Q: What is the target, and where does the binder sit?

A: It is a GDSL esterase/lipase from Triticinae, the wheat subtribe, and the sequence may be a single domain of it. The site comprises an exposed strand, neighbouring helices and some loops. All binding outcomes and structures here come from computation, not measurement.

Q: These are the starting sequences.

Target: MTVKKNVHIIDLYTAFTSIVDHAPGKGSDLSKQFKRKLSPCCESLDSNGYCGQQGESSLELLYTVCDKSDKFFYWDDMHPTYAGWEAIMKQLEKPLKEFVDQD

Starting binder, a 76-residue minibinder: LKRRKYIIIVRIPKNSFFELPEELKDKISVKVEPPLKGDDGKFITFRFEVDDDDEFFRNLMLILRSLPTNIREPLQ

Predicted starting complex, target first:
Amino acid sequence: MTVKKNVHIIDLYTAFTSIVDHAPGKGSDLSKQFKRKLSPCCESLDSNGYCGQQGESSLELLYTVCDKSDKFFYWDDMHPTYAGWEAIMKQLEKPLKEFVDQD
Amino acid sequence: LKRRKYIIIVRIPKNSFFELPEELKDKISVKVEPPLKGDDGKFITFRFEVDDDDEFFRNLMLILRSLPTNIREPLQ
């Protein structure tokens, strides 16, 4: 007999798509807060570059940073902003608390 | 004294690089699991063993924040 009461599954992909898979102005309140759901706040100007890449001179722009990061879901190509993660965690919070509180 | 561990299974898009934060490498074991039933090769499934203690939610958040999530493909 096998008991798996200490195992919890997080479908992080579905958590992300529940926020970003909506047109502007659509979706839950968590989704609607983001004006830019797929475009990152920090963008490299070079297709092979990265957010924060230092140039060889002070006149060289290698990346841009948006004005209001809390309106963007993504910080860069791979990571949500702080607000983005808050929205993800708010979706996960109730199931996680129920999992931890089960006795 | 709690010695129990929670098993957290996380599904993310495939083709992601992952490195556990340095502060957690001594505390958390991680390994790749077979895909969940119904996946068609588009996801990676990780298995984390996380201590059942007062730091559980903090440690879980640090784990989740370290995972790359490349879902920037246009959604309809």
């Amino acid at each position: 007999m096998t008991v798996k009461k200490n195992v919890h599954i997080i479908d992080l992909y579905t958590a992300f798509t529940s926020i970003v898979d909506h047109a502007p102005g659509k979706g839950s309140d968590l989704s609607k807060q983001f004006k830019r759901k797929l475009s990152p706040c920090c963008e490299s100007l070079d297709s092979n570059g990265y957010c924060g890449q230092q140039g060889e001179s002070s006149l060289e722009l290698l990346y841009t940073v948006c004005d209001k990061s809390d309106k963007f879901f993504y910080w860069d190509d791979m990571h949500p902003t702080y607000a983005g993660w808050e929205a993800i965690m708010k979706q996960l919070e109730k199931p996680l608390k129920e999992f931890v509180d089960q006795d | 004294l709690k010695r129990r561990k929670y098993i957290i299974i996380v599904r993310i898009p495939k083709n992601s690089f992952f490195e556990l934060p340095e502060e957690l490498k001594d505390k958390i074991s991680v390994k790749v699991e077979p895909p969940l039933k119904g996946d068609d090769g588009k996801f990676i499934t990780f298995r984390f063993e996380v201590d059942d203690d007062d730091e559980f939610f903090r440690n879980l958040m640090l784990i989740l924040r370290s995972l790359p999530t490349n879902i920037r493909e246009p959604l309809q």

How do they meet?

A: The binder's first strand pairs with the target's strand around His8 and Ile10. Its second helix lies against target Trp85, Met89, Leu96 and Val100, and the following loop reaches target Phe16, Tyr74 and Met78. Every mutation is in the binder, and each variant is compared with the current lead, initially this design.

Q: If a variant combined Val10 to Leu and Pro68 to Ile, would it lose grip on the target?

A: Yes, its predicted grip loosens. In the lead, strand residue Val10 rests against target Leu12, and loop residue Pro68 against target Met78. The variant has no reliable placement on the target, so neither mutation can be singled out.

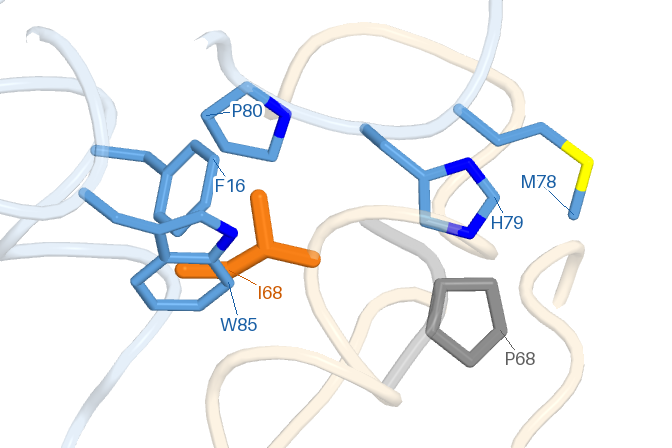
Pro68 to Ile, overlaid on the earlier pose near target Met78 and His79, with the old side chain gray, the new one orange and target residues blue. Only one of the repeated predictions is pictured each time, with dashes for its possible hydrogen bonds; some don't hold up in repeat predictions, and the text doesn't count them.

Q: Tighter or looser binding after Phe57 to Asp with Leu67 to Arg?

A: Looser, by prediction. Phe57, in the second helix, covers target Leu96, Lys97 and Val100, while loop residue Leu67 only grazes target Leu12 and His79. Putting charges beside largely nonpolar surface is plausibly costly, but the variant's position is too uncertain to tell.

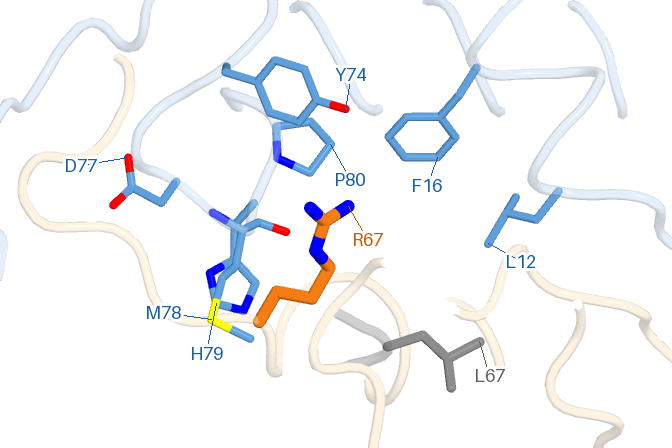
Leu67 to Arg, overlaid on the earlier pose near target Leu12, Met78 and His79.

Q: Is it true that Thr69 to Ile would leave binding unaffected?

A: No, predicted binding rises, and this becomes the current lead. In the loop, Thr69 touches target Phe16 and hydrogen-bonds with target Tyr74 and Met78, whereas Ile69 just brushes target Leu12 and Met78. Binder Ile9 gains target Val7, and binder Leu64 loses target Met89. A nonpolar side chain may suit these surroundings, though the contacts don't explain the gain.

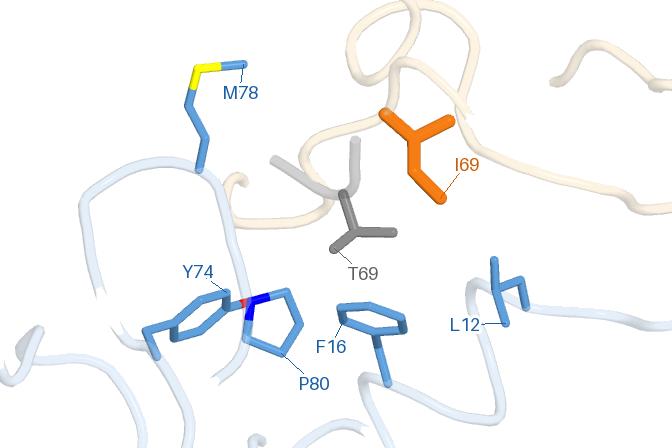
Thr69 to Ile, with target Leu12, Phe16, Tyr74 and Met78.

Q: Would Tyr6 to Ile together with Phe56 to Ser cost the binder its grip?

A: Yes, the modelled grip loosens greatly. On the strand, Tyr6 reaches target Asn6, Phe99 and Val100, but Ile6 keeps only Phe99. In the helix, Phe56 covers target Leu96 and Val100, while Ser56 makes no lasting contact. Removing both rings probably leaves this hydrophobic patch poorly covered.

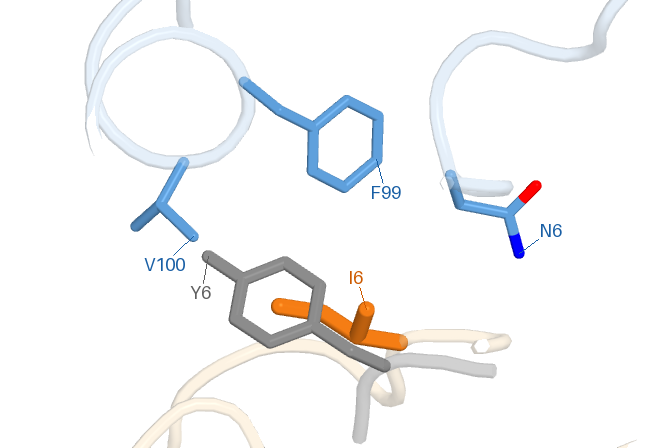
Tyr6 to Ile, with target Asn6, Phe99 and Val100.

Q: Tighter or looser after Pro74 to Phe?

A: Neither, really, in the prediction, so the lead stays. Pro74, in the loop, skims target Tyr13, and Phe74 settles against target Leu12, Tyr13 and Phe16. Binder Ile71 loses its own contact with that tyrosine, which may offset the gain.

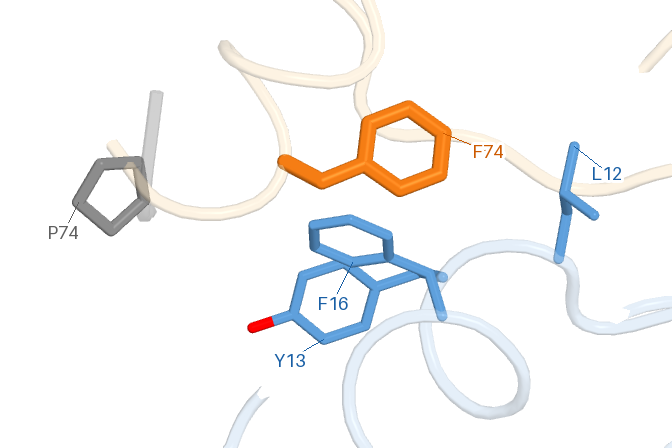
Pro74 to Phe beside target Leu12, Tyr13 and Phe16, with the old binder overlaid on the new pose.

Q: Would Asn70 to Pro leave binding unchanged?

A: No, computed binding drops sharply. Loop residue Asn70 hydrogen-bonds to the backbone of target Asp77 and leans on target Met78. Pro70 keeps neither contact, and binder Ile9 and Pro13 lose target Val7 and Tyr13, respectively. Proline cannot donate a hydrogen bond and restricts the backbone, so it may distort the loop.

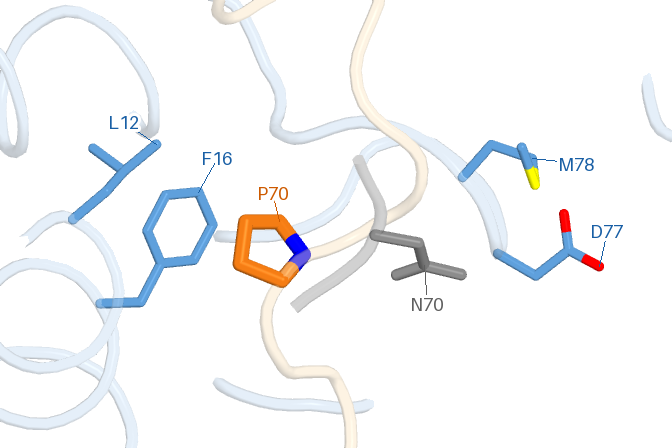
Asn70 to Pro, with target Asp77 and Met78.

Q: If the Ile69 to Asn variant were made, would it lose grip?

A: Yes, its grip is expected to loosen. Asn69 touches target Phe16 in place of isoleucine's light contacts with target Leu12 and Met78, and binder Ile9 loses target Val7. Both polar residues, threonine and asparagine, trail isoleucine, suggesting a preference for nonpolar side chains here.

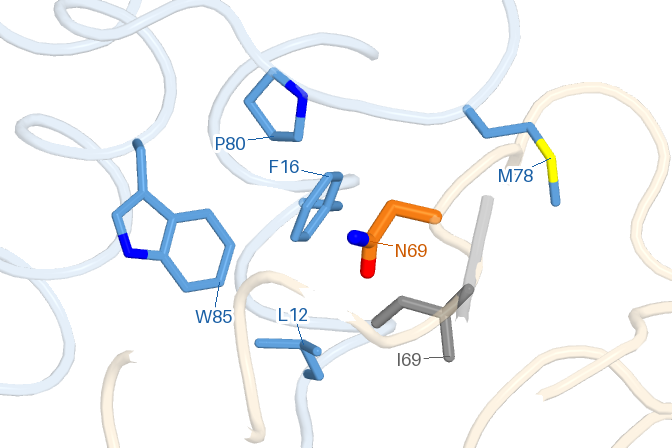
Ile69 to Asn near target Leu12, Phe16 and Met78, with the old binder overlaid on the new pose.

Q: Tighter or looser binding after Ile7 to Tyr?

A: Looser, as modelled. Both residues pair their backbones with target Asn6 and His8 and touch target Val7, so the contacts offer no explanation. Isoleucine's branching near the backbone may simply suit this strand position.

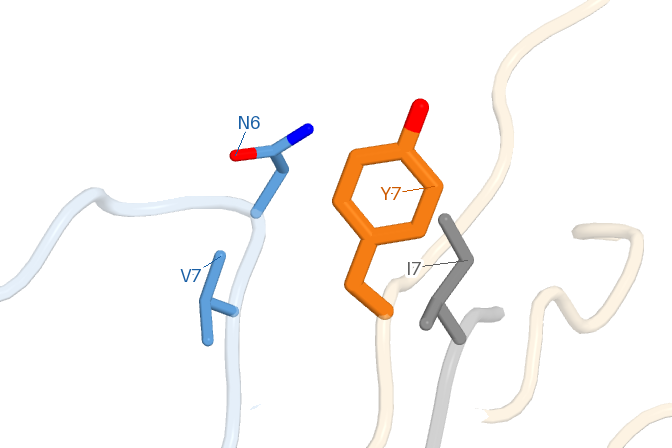
Ile7 to Tyr, with target Asn6 and Val7.

Q: Is it true that Leu64 to Ile with Arg72 to Lys would leave binding unaffected?

A: No, predicted binding falls steeply. Helix residue Leu64 sits against target Trp85. Loop residue Arg72 hydrogen-bonds to the backbones of target Leu38 and Asp77 and lies along target Tyr74. Isoleucine is less comfortable in helices, and lysine has fewer hydrogen-bond donors, but with no trustworthy pose the cause stays open.

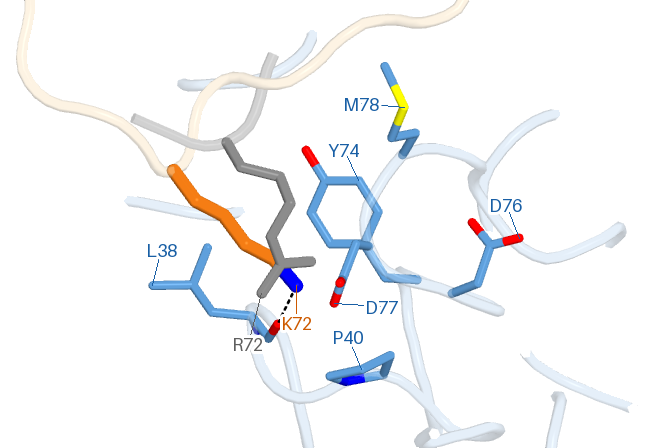
Arg72 to Lys, with target Leu38, Tyr74 and Asp77.

Q: Would a variant with Val10 to Ser and Pro68 to Ser lose grip?

A: No, its computed grip tightens, making it the current lead. Val10 has nonpolar contacts with target Ile10 and Leu12; Ser10 pairs with their backbones and adds a side-chain hydrogen bond to the Ile10 backbone. Pro68 has no stable contact in the outgoing lead, while Ser68 touches target Met78 and hydrogen-bonds to target His79.

The pose also shifts: binder Tyr6 takes over from binder Ile7 in pairing with target Asn6, and binder Lys5 replaces Tyr6 against target Phe99 and Val100. Small polar side chains may permit this arrangement, but their contributions cannot be separated.

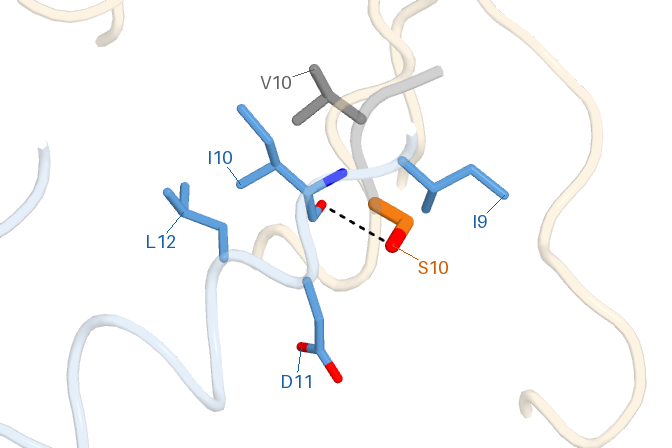
Val10 to Ser, with target Ile10, Asp11 and Leu12.

Q: Tighter or looser after Ser10 to Val with Met61 to Pro?

A: Much looser, by prediction. Val10 trades serine's hydrogen bonds for nonpolar contact with target Ile10 and Leu12, and the strand pairing slips back. Met61 lies against target Tyr82 and Trp85, whereas Pro61 merely grazes target Met89 and may kink the second helix. Either mutation could be responsible.

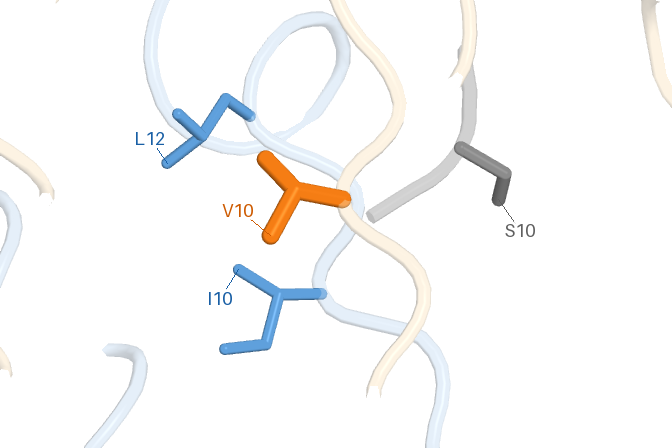
Ser10 to Val beside target Ile10 and Leu12, with the old binder overlaid on the new pose.

Q: Would binding be unaffected by Phe56 to Asn?

A: No, it is predicted to drop. Phe56 now spans target Phe99 and Val100, and Asn56 reaches only Val100. New hydrogen bonds from binder Arg4 and Lys5 apparently do not compensate. As the earlier serine variant hints, this helix position seems to need a large hydrophobic side chain.

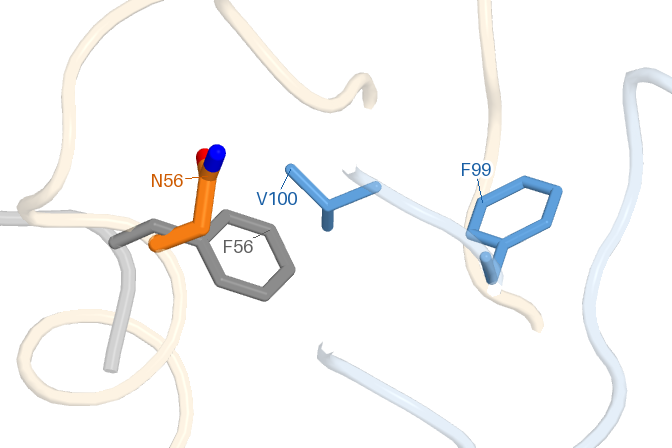
Phe56 to Asn, with target Phe99 and Val100.

Q: If Lys5 to Gln and Leu64 to Gln were combined, would the binder lose grip?

A: Yes, its predicted grip loosens greatly. In the lead, the binder's Lys5 stretches from the strand across target Phe99 and Val100, and Leu64 meets target Trp85 and Met89. Glutamine may be too polar for these surfaces, though the variant cannot be placed dependably. Both variants that replace Leu64 fare far worse, but each carries another mutation.

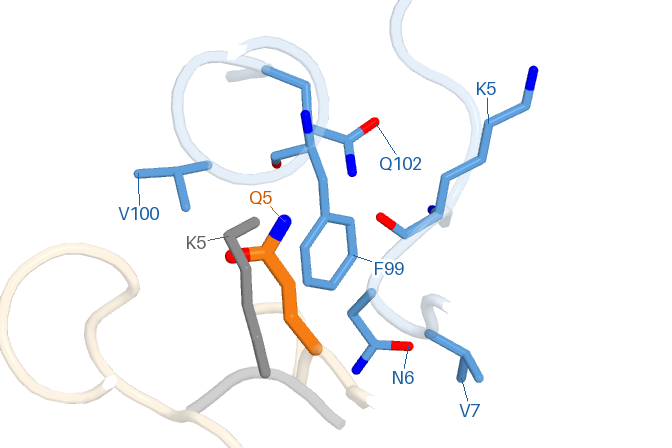
Lys5 to Gln, overlaid on the earlier pose near target Asn6, Phe99 and Val100.

Q: Tighter or looser binding after Ile7 to Leu with Phe57 to Met?

A: Looser, as computed. Leu7 retains target His8 and Ile10 but loses isoleucine's contact with target Phe99. Met57 retains target Leu96 but gives up target Lys97 and Val100. Both remain hydrophobic, so shape probably matters too.

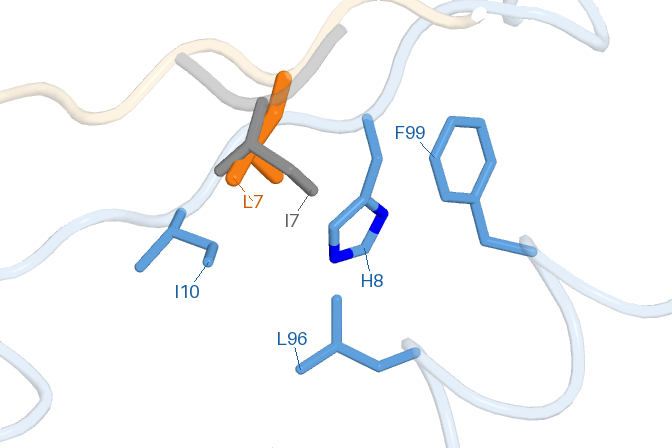
Ile7 to Leu, with target His8, Ile10 and Phe99.

Q: Is it true that Leu60 to Phe with Ile71 to Lys would leave binding unaffected?

A: Yes, predicted binding is essentially unaffected, and the lead stays. In the helix, Phe60 keeps leucine's contacts with target Met89 and Leu96 and adds target Ile10. In the loop, Lys71 lies against target Tyr74 and Asp77 as isoleucine does, forming no salt bridge. Both may be tolerated, or their effects may cancel.

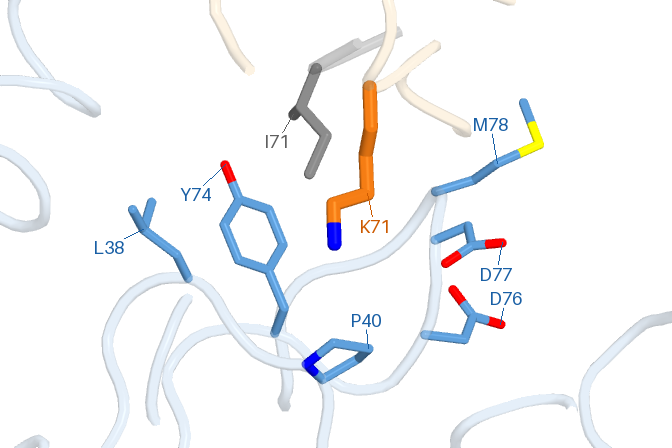
Ile71 to Lys, with target Tyr74 and Asp77.

Q: Would the Ile71 to Arg variant lose grip?

A: No, its modelled grip tightens, and it becomes the current lead. Arg71 keeps the contacts with target Tyr74 and Asp77, forms a salt bridge with Asp77, and hydrogen-bonds to the backbones of target Leu38 and Asp77. Lysine makes none of those bonds, so arginine's broad guanidinium group probably matters beyond its charge.

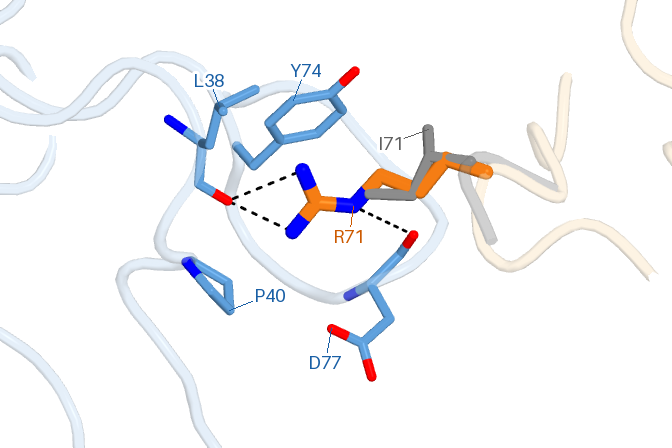
Ile71 to Arg, with target Leu38, Pro40, Tyr74 and Asp77.

Q: Tighter or looser after Tyr6 to Gln with Leu60 to Ile?

A: Neither, really, as predicted, so neither mutation is kept. Gln6 preserves the backbone pairing with target Asn6 and His8 and the contact with target Val7. Ile60 holds target Met89 but loses target Leu96. Since the pose shift, position 6 seems to work mainly through its backbone.

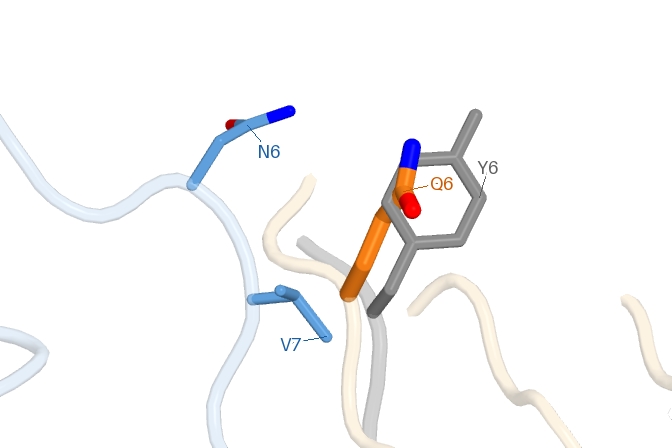
Tyr6 to Gln, with target Asn6 and Val7.

Q: Would Lys5 to Phe with Ile69 to Gly leave binding unchanged?

A: No, expected binding drops. Phe5 still touches target Asn6 and Phe99 but lacks lysine's salt bridge to target Asp103 and its hydrogen bonds to the backbones of target Phe99 and Val100. Ile69 now pairs with the backbone of target Met78, while Gly69 makes no persistent contact. Glycine may leave the loop too flexible, though the pair is not separated.

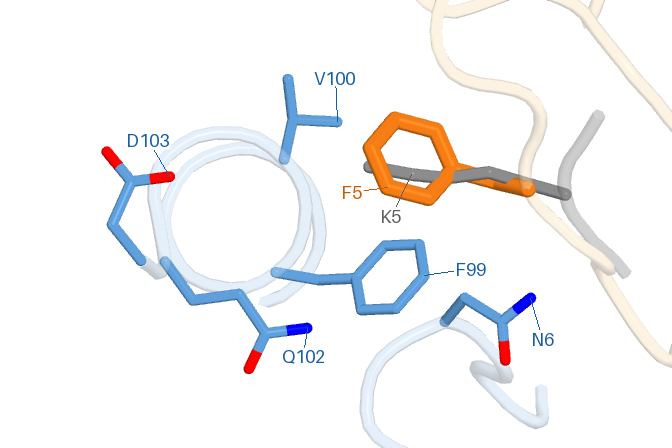
Lys5 to Phe, with target Asn6, Phe99, Val100 and Asp103.

Q: If a variant combined Lys5 to Val and Pro74 to Phe, would it lose grip?

A: No, its predicted grip tightens, and it takes the lead. Val5 keeps target Asn6 and Phe99 while giving up the same polar bonds, so those appear dispensable. Pro74 has no consistent contact, whereas Phe74 nestles among target Tyr13, Phe16, Thr17, Val20 and Leu38. That broad contact is a plausible source of the gain, but Phe74 alone makes little difference in the earlier lead, so valine or the intervening changes may matter.

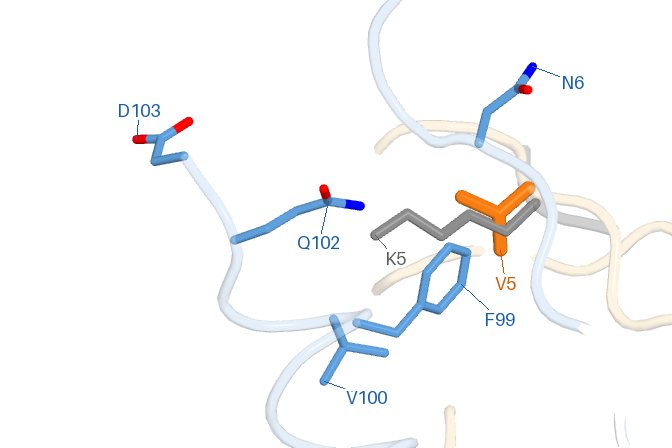
Lys5 to Val, with target Asn6, Phe99 and Asp103.

Q: Which design is best overall?

A: This last lead, with a confidently modelled interface and far stronger predicted binding than the start. It carries Lys5 to Val, Val10 to Ser, Pro68 to Ser, Thr69 to Ile, Ile71 to Arg and Pro74 to Phe.

Final binder: LKRRVYIIISRIPKNSFFELPEELKDKISVKVEPPLKGDDGKFITFRFEVDDDDEFFRNLMLILRSLSINRREFLQ

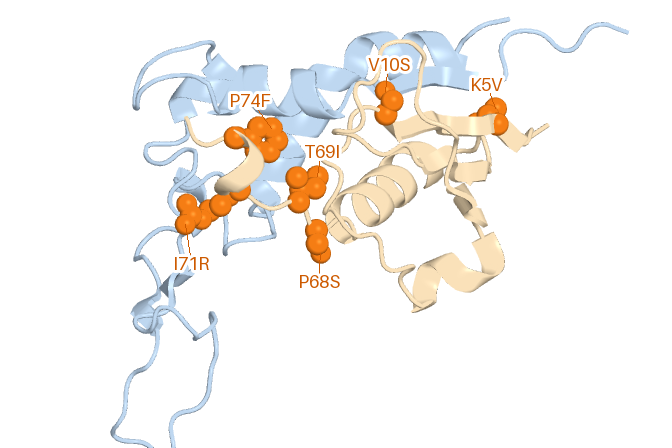
The whole final complex, with the target pale blue, the binder pale orange and side chains that differ from the start as orange spheres.

Q: What does this target want from a binder?

A: The predictions favor a strand that pairs with the target from Asn6 to Tyr13, with isoleucine at binder position 7, serine at 10 and binder Arg11 bridging to target Asp11.

Along the second helix, they favor hydrophobic side chains: Phe56 and Phe57 over target Leu96 and Val100, and Leu60, Met61 and Leu64 around target Trp85 and Met89. Position 60 appears the most forgiving of these.

In the binder's loop, they favor Ser68 bonding to target His79, Asn70 beside target Met78, nonpolar Ile69 by target Phe16, and Arg71 engaging target Asp77 and the Leu38 backbone. Phe74 covers the surface around target Tyr13 and Val20. The evidence is most direct at positions 7, 56, 69, 70 and 71, where single mutations change the outcome.

They disfavor proline at 70, tyrosine at 7, and small polar residues at 56 or 69. Paired mutations also caution against proline in the helix, charges at 57 and 67, and replacing Leu64 or Arg72.